Designing a nanobody against a Marchantia SKP1 protein

The target is the SKP1 component POZ domain-containing protein from Marchantia polymorpha.

Target sequence: MDRKAADNNKTMDAEMKVNMVRLMSSDGEIFELEEEAASQSQAIKSLIETLGTDEPIQLPYVSRKILATMVRICKSKLESQNLLKRSNQKS

Starting nanobody, numbered sequentially rather than by an antibody scheme: QVQLQESGGGLVQPGGSLRLSCAASGSIEGIMALGWYRQPPGKQREWVATIDNGGKPYYADSVKGRFAISRDNAKNTVYLQMNDLKPEDTAVYYCNAFDPFDLSWGQGTQVTVSS

The predicted pose of the binder on its target:
Amino acid sequence: MDRKAADNNKTMDAEMKVNMVRLMSSDGEIFELEEEAASQSQAIKSLIETLGTDEPIQLPYVSRKILATMVRICKSKLESQNLLKRSNQKS
Amino acid sequence: QVQLQESGGGLVQPGGSLRLSCAASGSIEGIMALGWYRQPPGKQREWVATIDNGGKPYYADSVKGRFAISRDNAKNTVYLQMNDLKPEDTAVYYCNAFDPFDLSWGQGTQVTVSS
């Protein structure tokens, strides 16, 4: 109990307890990322909500190159959101 | 963000055929992927078929050889031709439009396969 609460406060930058989502591209490559990052795409968020995350979400209509770009953008959007929150707290 | 409206659902006997249509409120020409999902009674929504902006179709294993997806960019419409229907194909069928950061769902159309 106390370990979970203390770890959450100490490790906000180390998300070791987050749910992971697996996305599969048209050529079968698996991209794994945090659910919160994946949810930065409303398209992926909707698929998570409707299909669940127990199995890889298949995106046979998305090439490996496009999916890699989507994942990079999702991670960047989450990072920007988190930086804005820290900036507001600092002022 | 495109609005989607499904039609063509109904009651059909096993072995029968139905053609679903999905009309879009605007041009579908630039949309990365258009597809169909279905939600059987009491189950989670599942992927059925998708057609990409280049016209290449993709199918779930359970419908391969029986279903055919197509798109008509001039009419802003996506079709699902369903042949050799089985009772397990009974579901609400949802059309969707997928881009990397935007997704639209239709309202759904009921397909019931029963004697």
């Amino acid at each position: 109990m106390d370990r979970k609460a203390a770890d959450n406060n100490k490790t906000m930058d180390a998300e070791m307890k987050v749910n992971m989502v697996r996305l599969m591209s048209s050529d079968g490559e698996i991209f794994e990322l945090e659910e919160e990052a994946a949810s930065q795409s409303q398209a992926i968020k909707s698929l998570i909500e409707t299909l669940g995350t127990d199995e890889p979400i298949q995106l046979p209509y998305v090439s490996r190159k496009i999916l890699a770009t989507m994942v990079r953008i999702c991670k960047s959007k989450l990072e920007s959101q988190n930086l804005l929150k820290r900036s507001n707290q600092k002022s | 963000q495109v609005q989607l409206q499904e039609s063509g659902g109904g009651l059909v006997q096993p072995g029968g055929s139905l053609r679903l249509s999905c009309a879009a409120s605007g041009s579908i020409e630039g949309i990365m992927a258009l597809g169909w999902y279905r939600q059987p009674p009491g189950k989670q929504r599942e992927w059925v078929a998708t057609i990409d902006n280049g016209g290449k179709p993709y199918y779930a294993d359970s419908v391969k050889g029986r279903f055919a997806i197509s798109r008509d960019n001039a009419k802003n419409t996506v079709y699902l031709q369903m042949n050799d229907l089985k009772p397990e194909d009974t579901a609400v069928y949802y059309c969707n439009a997928f881009d990397p950061f935007d997704l639209s769902w239709g309202q759904g159309t009921q397909v019931t396969v029963s004697s």

All structures and effects on binding described here are computed estimates, and none has been tested experimentally.

1. Problem: In the starting binder, Thr50 in CDR2 rests against target Tyr61, while Pro100 in CDR3 touches target Met70 and makes a backbone hydrogen bond to target Ser41. What do Thr50Lys and Pro100Arg do together? Solution: They are predicted to destabilize the complex greatly, so the starting sequence remains the current lead. No reliable binding pose emerges. Long, charged side chains may be poorly suited to these largely nonpolar partners.

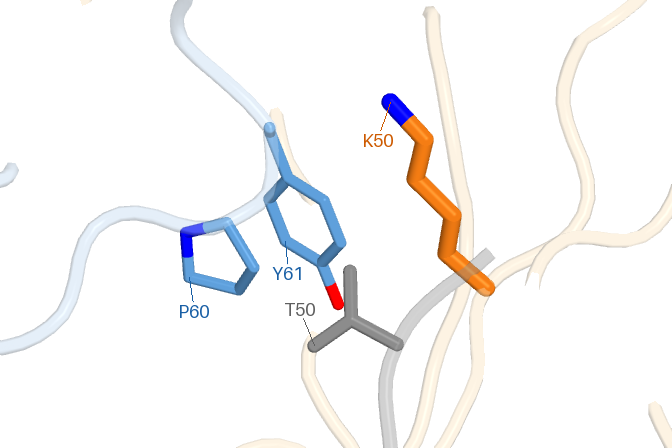
Binder Thr50Lys beside target Pro60 and Tyr61, with the old side chain gray, the new one orange and target residues blue. These views use one predicted model apiece and draw its polar contacts as dashes; some don't hold up in repeat predictions, and the text doesn't count them.

2. Problem: Binder Tyr58 in CDR2 lies against target Pro60 and Tyr61, and binder Phe98 in CDR3 contacts target Ala43, Leu47, Leu59, Tyr61 and Val62. How does a design with Tyr58Phe and Phe98Ile fare? Solution: It ranks far worse and cannot be placed confidently on the target. Isoleucine may be too short to span the hydrophobic patch under the ring, although the lost hydroxyl at binder position 58 could also matter.

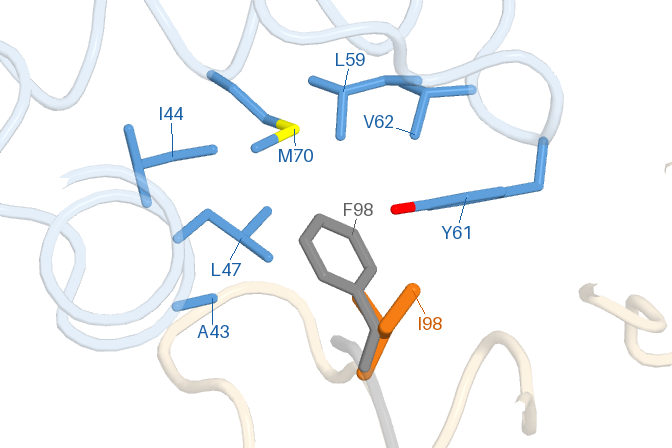
Binder Phe98Ile, overlaid on the earlier design's pose, among target Ala43, Leu47, Leu59, Tyr61 and Val62.

3. Problem: Binder Asp52 in CDR2 only grazes target Tyr61, while binder Leu103 in CDR3 meets Ala43, Ser46 and Leu47 on a target helix. What follows from Asp52Ser with Leu103Ile? Solution: A predicted gain makes this the current lead. Binder Ile103 keeps the same partners, and Ser52 has no lasting contact. Binder Met32 loses target Ile66, and binder Phe98 loses target Val62. These contacts do not explain the improvement.

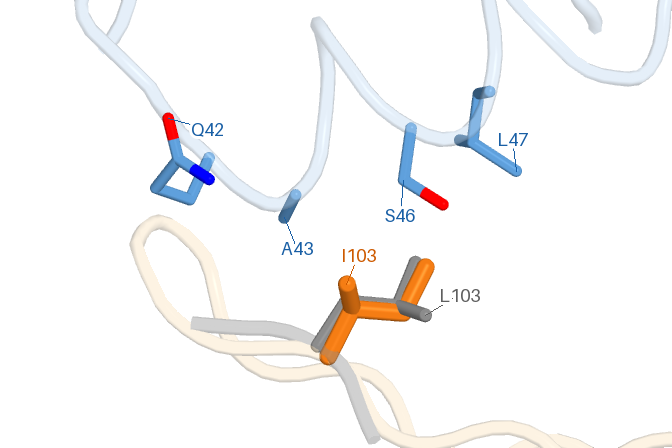
Binder Leu103Ile next to target Gln42, Ala43, Ser46 and Leu47.

4. Problem: Tyr58Ser replaces the binder ring beside target Pro60 and Tyr61, and Ile103Leu restores leucine opposite target Ala43, Ser46 and Leu47. Where does this design rank? Solution: It ranks worse than the current lead. Binder Ser58 hardly reaches target Tyr61, and binder Leu103 contacts target Ala43 and Leu47 but not Ser46. Reduced packing at the serine is a plausible cost, though the reversal may contribute.

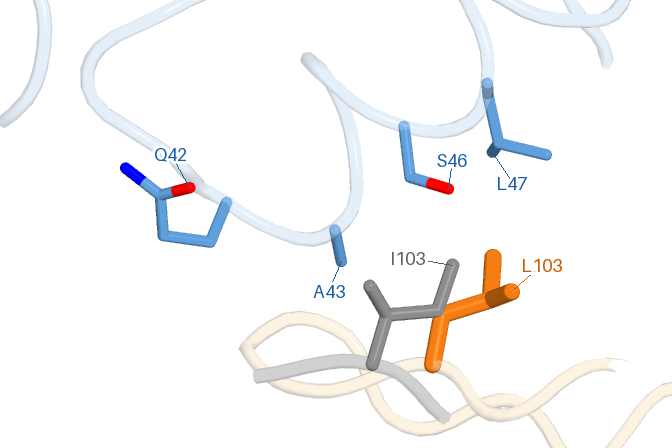
Binder Ile103Leu with target Gln42, Ala43, Ser46 and Leu47.

5. Problem: Binder Thr50 touches target Tyr61, and binder Phe101 in CDR3 covers target Ser41, Ile73 and Cys74. What is the effect of Thr50Phe with Phe101Gly? Solution: The design outperforms the current lead in silico and replaces it. Binder Phe50 sits against target Tyr61, while binder Gly101 merely brushes target Gln42. Binder Trp47 gains a hydrogen bond to target Gln58, and binder Phe98 regains target Val62. Aromatic packing at position 50 may outweigh the ring lost from CDR3, or glycine may let that loop settle differently.

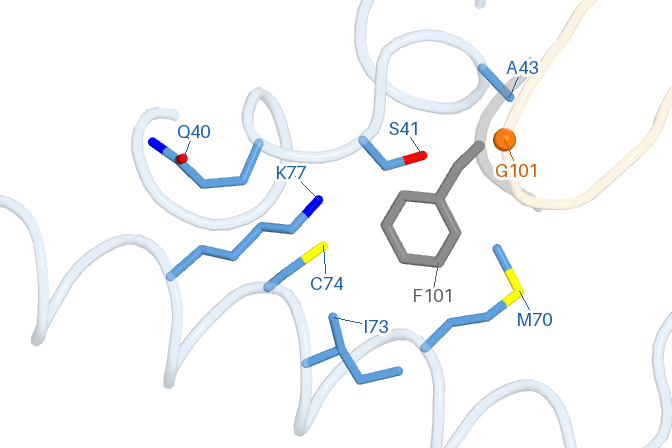
Binder Phe101Gly near target Ser41, Met70, Ile73 and Cys74.

6. Problem: Binder Phe50 now contacts target Tyr61, and binder Gly101 scarcely meets target Gln42. What happens with Phe50Trp and Gly101Trp? Solution: The predicted loss is large. The model finds no dependable pose, so contacts cannot supply a reason. Two bulky indole rings may be hard to accommodate with the rest of this particular sequence.

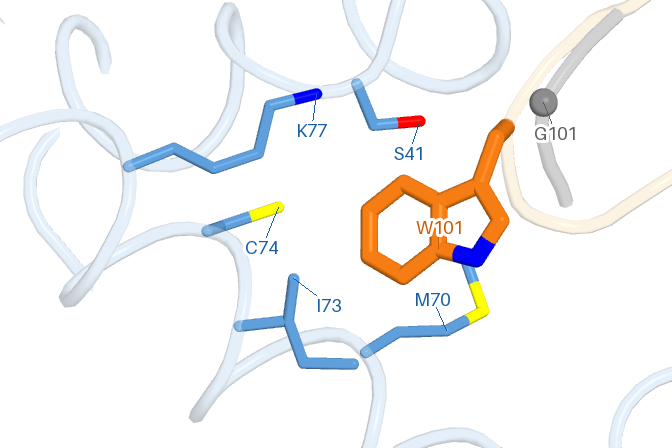
Binder Gly101Trp beside target Ser41, Met70, Ile73, Cys74 and Lys77.

7. Problem: Phe50Tyr and Gly101Arg alter the binder residues near target Tyr61 and Gln42, respectively. Phe98Leu changes the ring on the hydrophobic patch around target Leu47 and Leu59, and Pro100Ile changes the partner of target Ser41 and Met70. How does the combination perform? Solution: It is far inferior by the score, and its placement is uncertain. Losing both a broad ring and proline's backbone constraint might reshape CDR3, but no single mutation can be blamed.

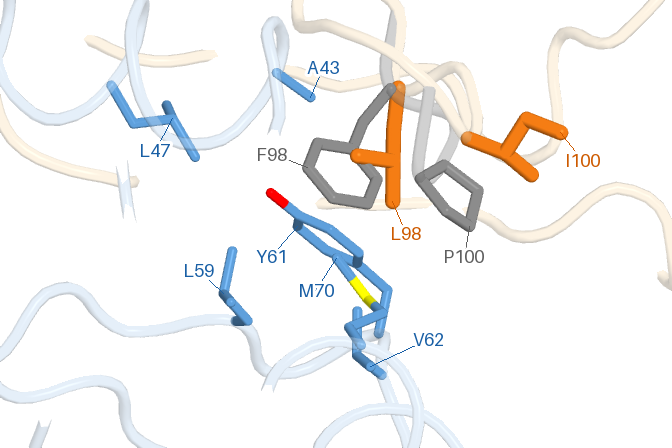
Binder Phe98Leu and Pro100Ile, overlaid on the earlier design's pose, with target Ala43, Leu47, Leu59, Tyr61, Val62 and Met70.

8. Problem: Binder Phe50 leans on target Tyr61, and binder Pro100 engages target Ser41 and Met70. What do Phe50Trp and Pro100Leu yield? Solution: This design underperforms the current lead by a wide margin in silico. No convincing bound arrangement appears. Leucine preserves hydrophobicity but not proline's rigidity, which may matter here, though the tryptophan's effect cannot be separated out.

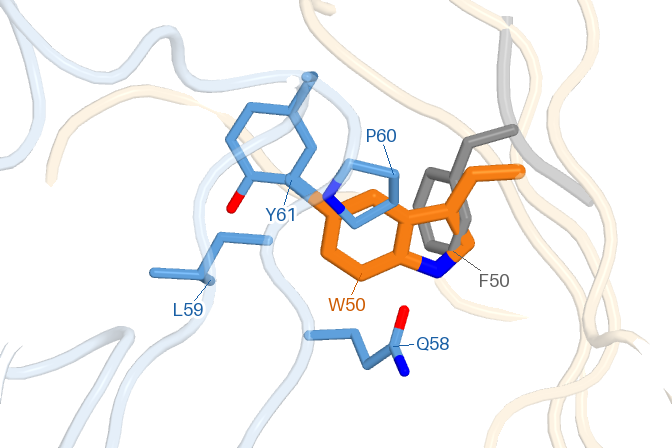
Binder Phe50Trp alongside target Gln58, Leu59, Pro60 and Tyr61.

9. Problem: In the current lead, Met32 in CDR1 contacts target Ile66, and binder Tyr58 contacts target Pro60 and Tyr61. How do Met32Ile and Tyr58Met affect the complex? Solution: They are predicted to destabilize it substantially. Binder Ile32 only skims target Tyr61, and binder Met58 makes marginal contact with target Ser26, Pro60 and Tyr61. Binder Phe98 also loses target Ala43 and Leu47, suggesting that the loosening spreads beyond the mutated sites.

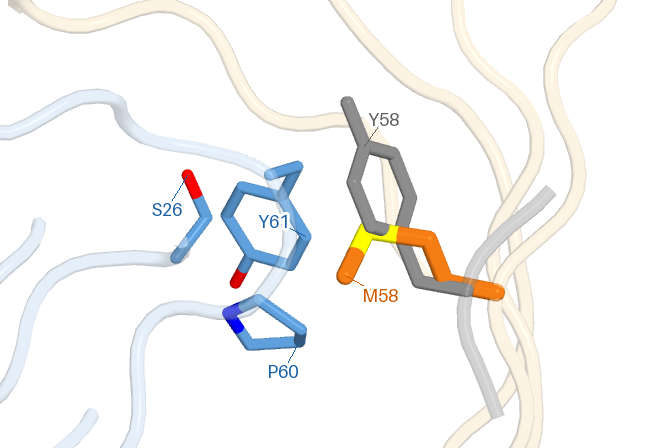
Binder Tyr58Met near target Ser26, Pro60 and Tyr61.

10. Problem: Binder Ala33 in CDR1, Tyr58 and Phe98 all touch target Tyr61, while binder Pro100 lies against target Met70. What comes of Ala33Met, Tyr58Trp, Phe98Met and Pro100Asn? Solution: The design ranks far worse, with no trustworthy pose. Larger side chains at binder positions 33 and 58 could crowd the target loop, and the CDR3 mutations could disturb the packing next to it.

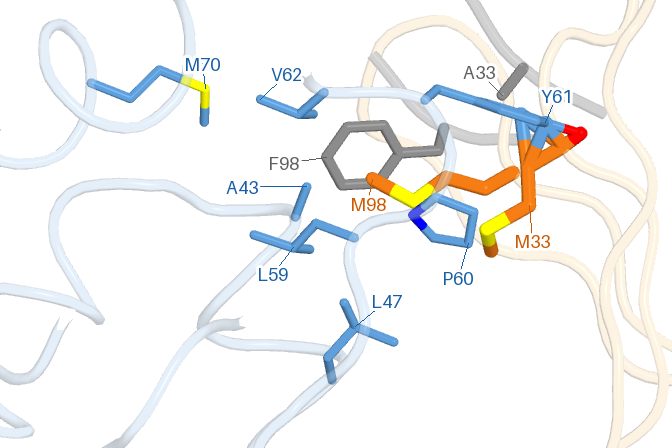
Binder Phe98Met and Ala33Met among target Ala43, Leu47, Leu59, Pro60, Tyr61, Val62 and Met70.

11. Problem: Binder Phe50 meets target Tyr61, whereas binder Asp102 in CDR3 has only a glancing contact with target Ala43. What results from Phe50Leu and Asp102Gly? Solution: A large predicted loss leaves the current lead in place. The bound geometry is unresolved. Leucine gives up aromatic contact, and a second glycine beside binder Gly101 may make CDR3 too flexible.

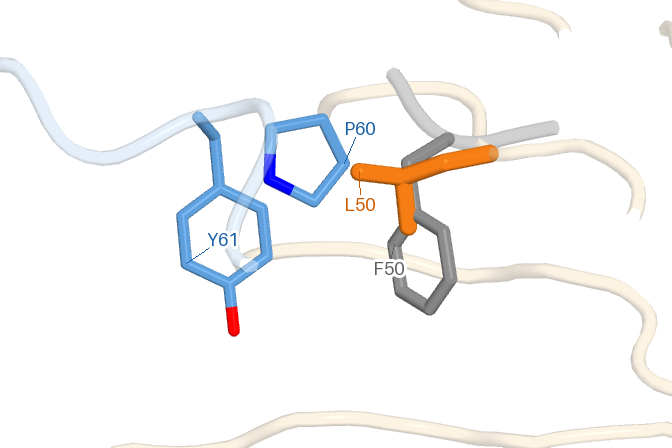
Binder Phe50Leu with target Pro60 and Tyr61.

12. Problem: Binder Tyr58 touches target Pro60 and Tyr61, binder Phe98 and Ile103 share target Ala43 and Leu47, and binder Pro100 meets target Ser41 and Met70. How do Tyr58Thr, Phe98Tyr, Pro100Ile and Ile103Phe fare together? Solution: By the score, the design is far inferior. It has no well-defined pose. An added hydroxyl and a second ring might fit poorly on the shared hydrophobic surface, among other possible causes.

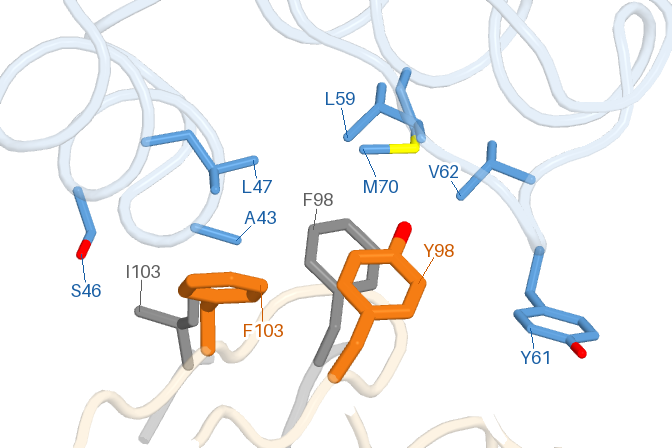
Binder Phe98Tyr and Ile103Phe beside target Ala43, Ser46, Leu47, Leu59, Tyr61, Val62 and Met70.

13. Problem: The rings of binder Phe50 and Tyr58 both contact target Tyr61, and the latter also reaches target Pro60. What do Phe50Val and Tyr58Ile do? Solution: The pair underperforms heavily in silico, and the model cannot settle on a placement. Short, beta-branched side chains at both sites probably offer the target tyrosine too little surface, despite being hydrophobic.

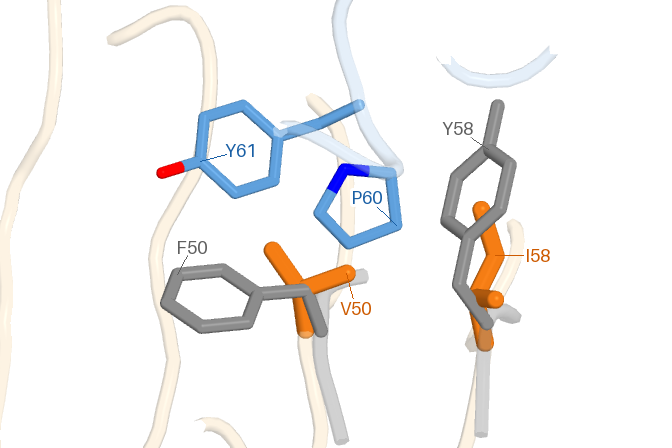
Binder Tyr58Ile and Phe50Val next to target Pro60 and Tyr61.

14. Problem: Binder Ile31 in CDR1 has no persistent target contact, binder Phe50 and Tyr58 touch target Tyr61, and binder Gly101 grazes target Gln42. What is the effect of Ile31Val, Phe50Trp, Tyr58Met and Gly101Trp? Solution: Together they are predicted to stabilize the complex, and this design becomes the current lead. Binder Trp50 spans target Gln58, Pro60 and Tyr61, with a backbone hydrogen bond to that tyrosine, which binder Met58 also touches. Binder Trp101 covers target Ser41, Met70, Ile73 and Cys74, while binder Val31 still lacks a steady partner. Binder Ser52 gains a backbone hydrogen bond to target Tyr61, although binder Tyr37 and Trp47 lose hydrogen bonds. The same tryptophans gave a large predicted loss in design 6, so the difference lies with Ile31Val, Tyr58Met or both. Perhaps flexible methionine leaves room for binder Trp50 that tyrosine did not.

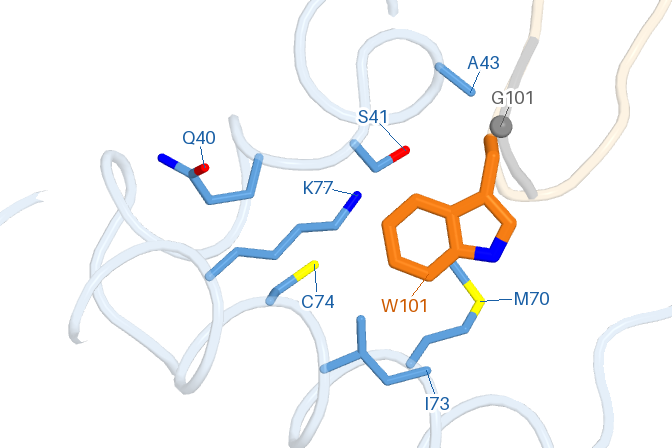
Binder Gly101Trp among target Gln40, Ser41, Ala43, Met70, Ile73, Cys74 and Lys77.

15. Problem: Binder Trp50 lies across target Gln58, Pro60 and Tyr61, and binder Ile103 against target Ala43, Ser46 and Leu47. Where do Trp50Thr and Ile103Met leave the design? Solution: It ranks far worse than the current lead. Binder Thr50 retains target Pro60 and Tyr61 but loses target Gln58 and the backbone hydrogen bond. Binder Met103 misses target Ser46, and binder Ala33, Arg45 and Trp47 also shed contacts. Thinner packing on both the target loop and helix is the likely cause.

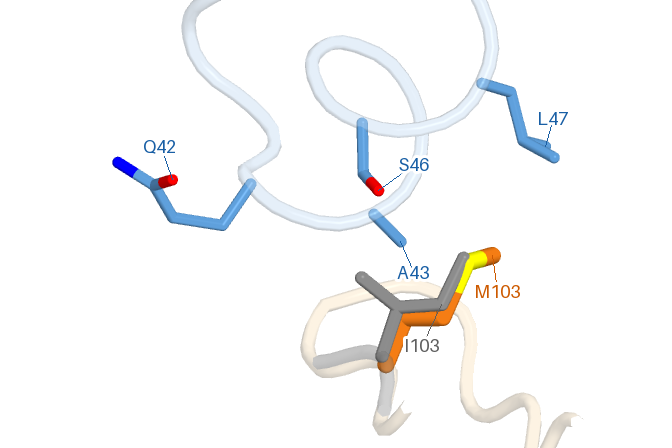
Binder Ile103Met beside target Gln42, Ala43, Ser46 and Leu47.

16. Problem: Binder Phe98 now contacts target Ala43, Leu47, Leu59, Pro60 and Val62, and binder Pro100 still engages target Ser41 and Met70. What follows from Phe98Asn and Pro100Leu? Solution: The result is a large predicted loss. Binder Asn98 touches and hydrogen-bonds to target Tyr61 but leaves the hydrophobic patch. Binder Leu100 keeps proline's contacts and adds target Val62. This suggests that a polar bond cannot replace the ring's packing, although proline's rigidity may also be missed.

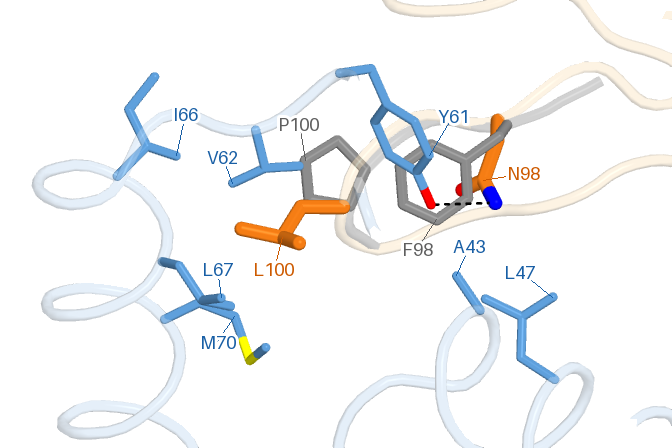
Binder Pro100Leu and Phe98Asn with target Ala43, Leu47, Tyr61, Val62, Ile66, Leu67 and Met70.

17. Problem: Binder Ser52 and Lys56 in CDR2 make backbone hydrogen bonds to target Tyr61, binder Phe98 occupies the hydrophobic patch, and binder Asp102 brushes target Ala43. How do Ser52Asn, Lys56Arg, Phe98Arg and Asp102Gln perform? Solution: They are predicted to destabilize the complex severely, and the current lead stands. No credible pose is found. Placing arginine's charge among the nonpolar partners of binder position 98 is a likely penalty, but this design does not isolate it.

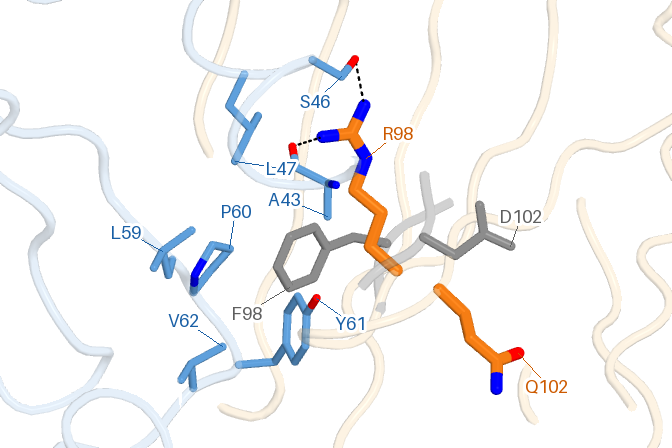
Binder Phe98Arg and Asp102Gln near target Ala43, Ser46, Leu47, Leu59, Pro60, Tyr61 and Val62.

Design 14 is the best overall, carrying Ile31Val, Thr50Trp, Asp52Ser, Tyr58Met, Phe101Trp and Leu103Ile relative to the start. It ranks far better than the starting nanobody, and its interface is predicted with moderate confidence.

Final sequence: QVQLQESGGGLVQPGGSLRLSCAASGSIEGVMALGWYRQPPGKQREWVAWISNGGKPMYADSVKGRFAISRDNAKNTVYLQMNDLKPEDTAVYYCNAFDPWDISWGQGTQVTVSS

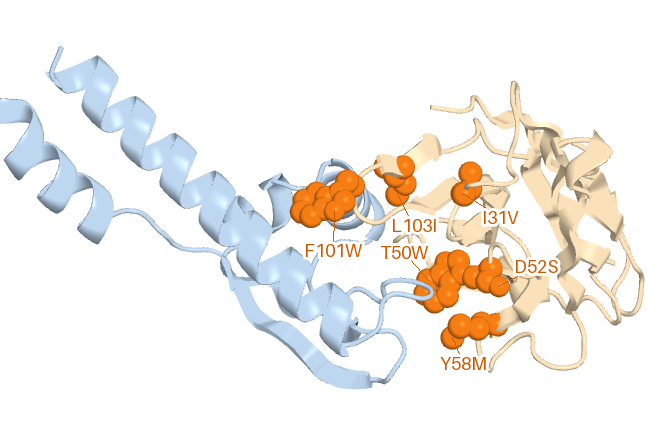
The whole final complex, with the target pale blue, the binder pale orange and side chains that differ from the start as orange spheres.

The predictions favor broad, mostly hydrophobic coverage of this target. In CDR3 they favor Phe98, which bridges target Ala43 and Leu47 to the target loop around Leu59, and Pro100, beside target Ser41 and Met70. Every design that replaces either ranks far worse, though always with other mutations present. Binder Ile103 suits the target helix at Ala43, Ser46 and Leu47. Binder Trp101 covers target Met70, Ile73 and Cys74, but glycine's showing in design 5 suggests that a ring there is optional. Binder framework residues Tyr37, Arg45 and Trp105, never varied, extend the interface toward target Thr50 and Leu51.

Around target Pro60 and Tyr61, the favored binder arrangement is a large aromatic Trp50 with flexible Met58, small Ala33, and backbone hydrogen bonds involving Ser52 and Lys56. These choices depend on context, since binder Trp50, Met58 and Trp101 feature in a predicted gain only when combined with each other and Val31. The predictions argue against polar, charged or smaller residues at binder position 98, replacing Pro100, or shrinking positions 50 and 58 together.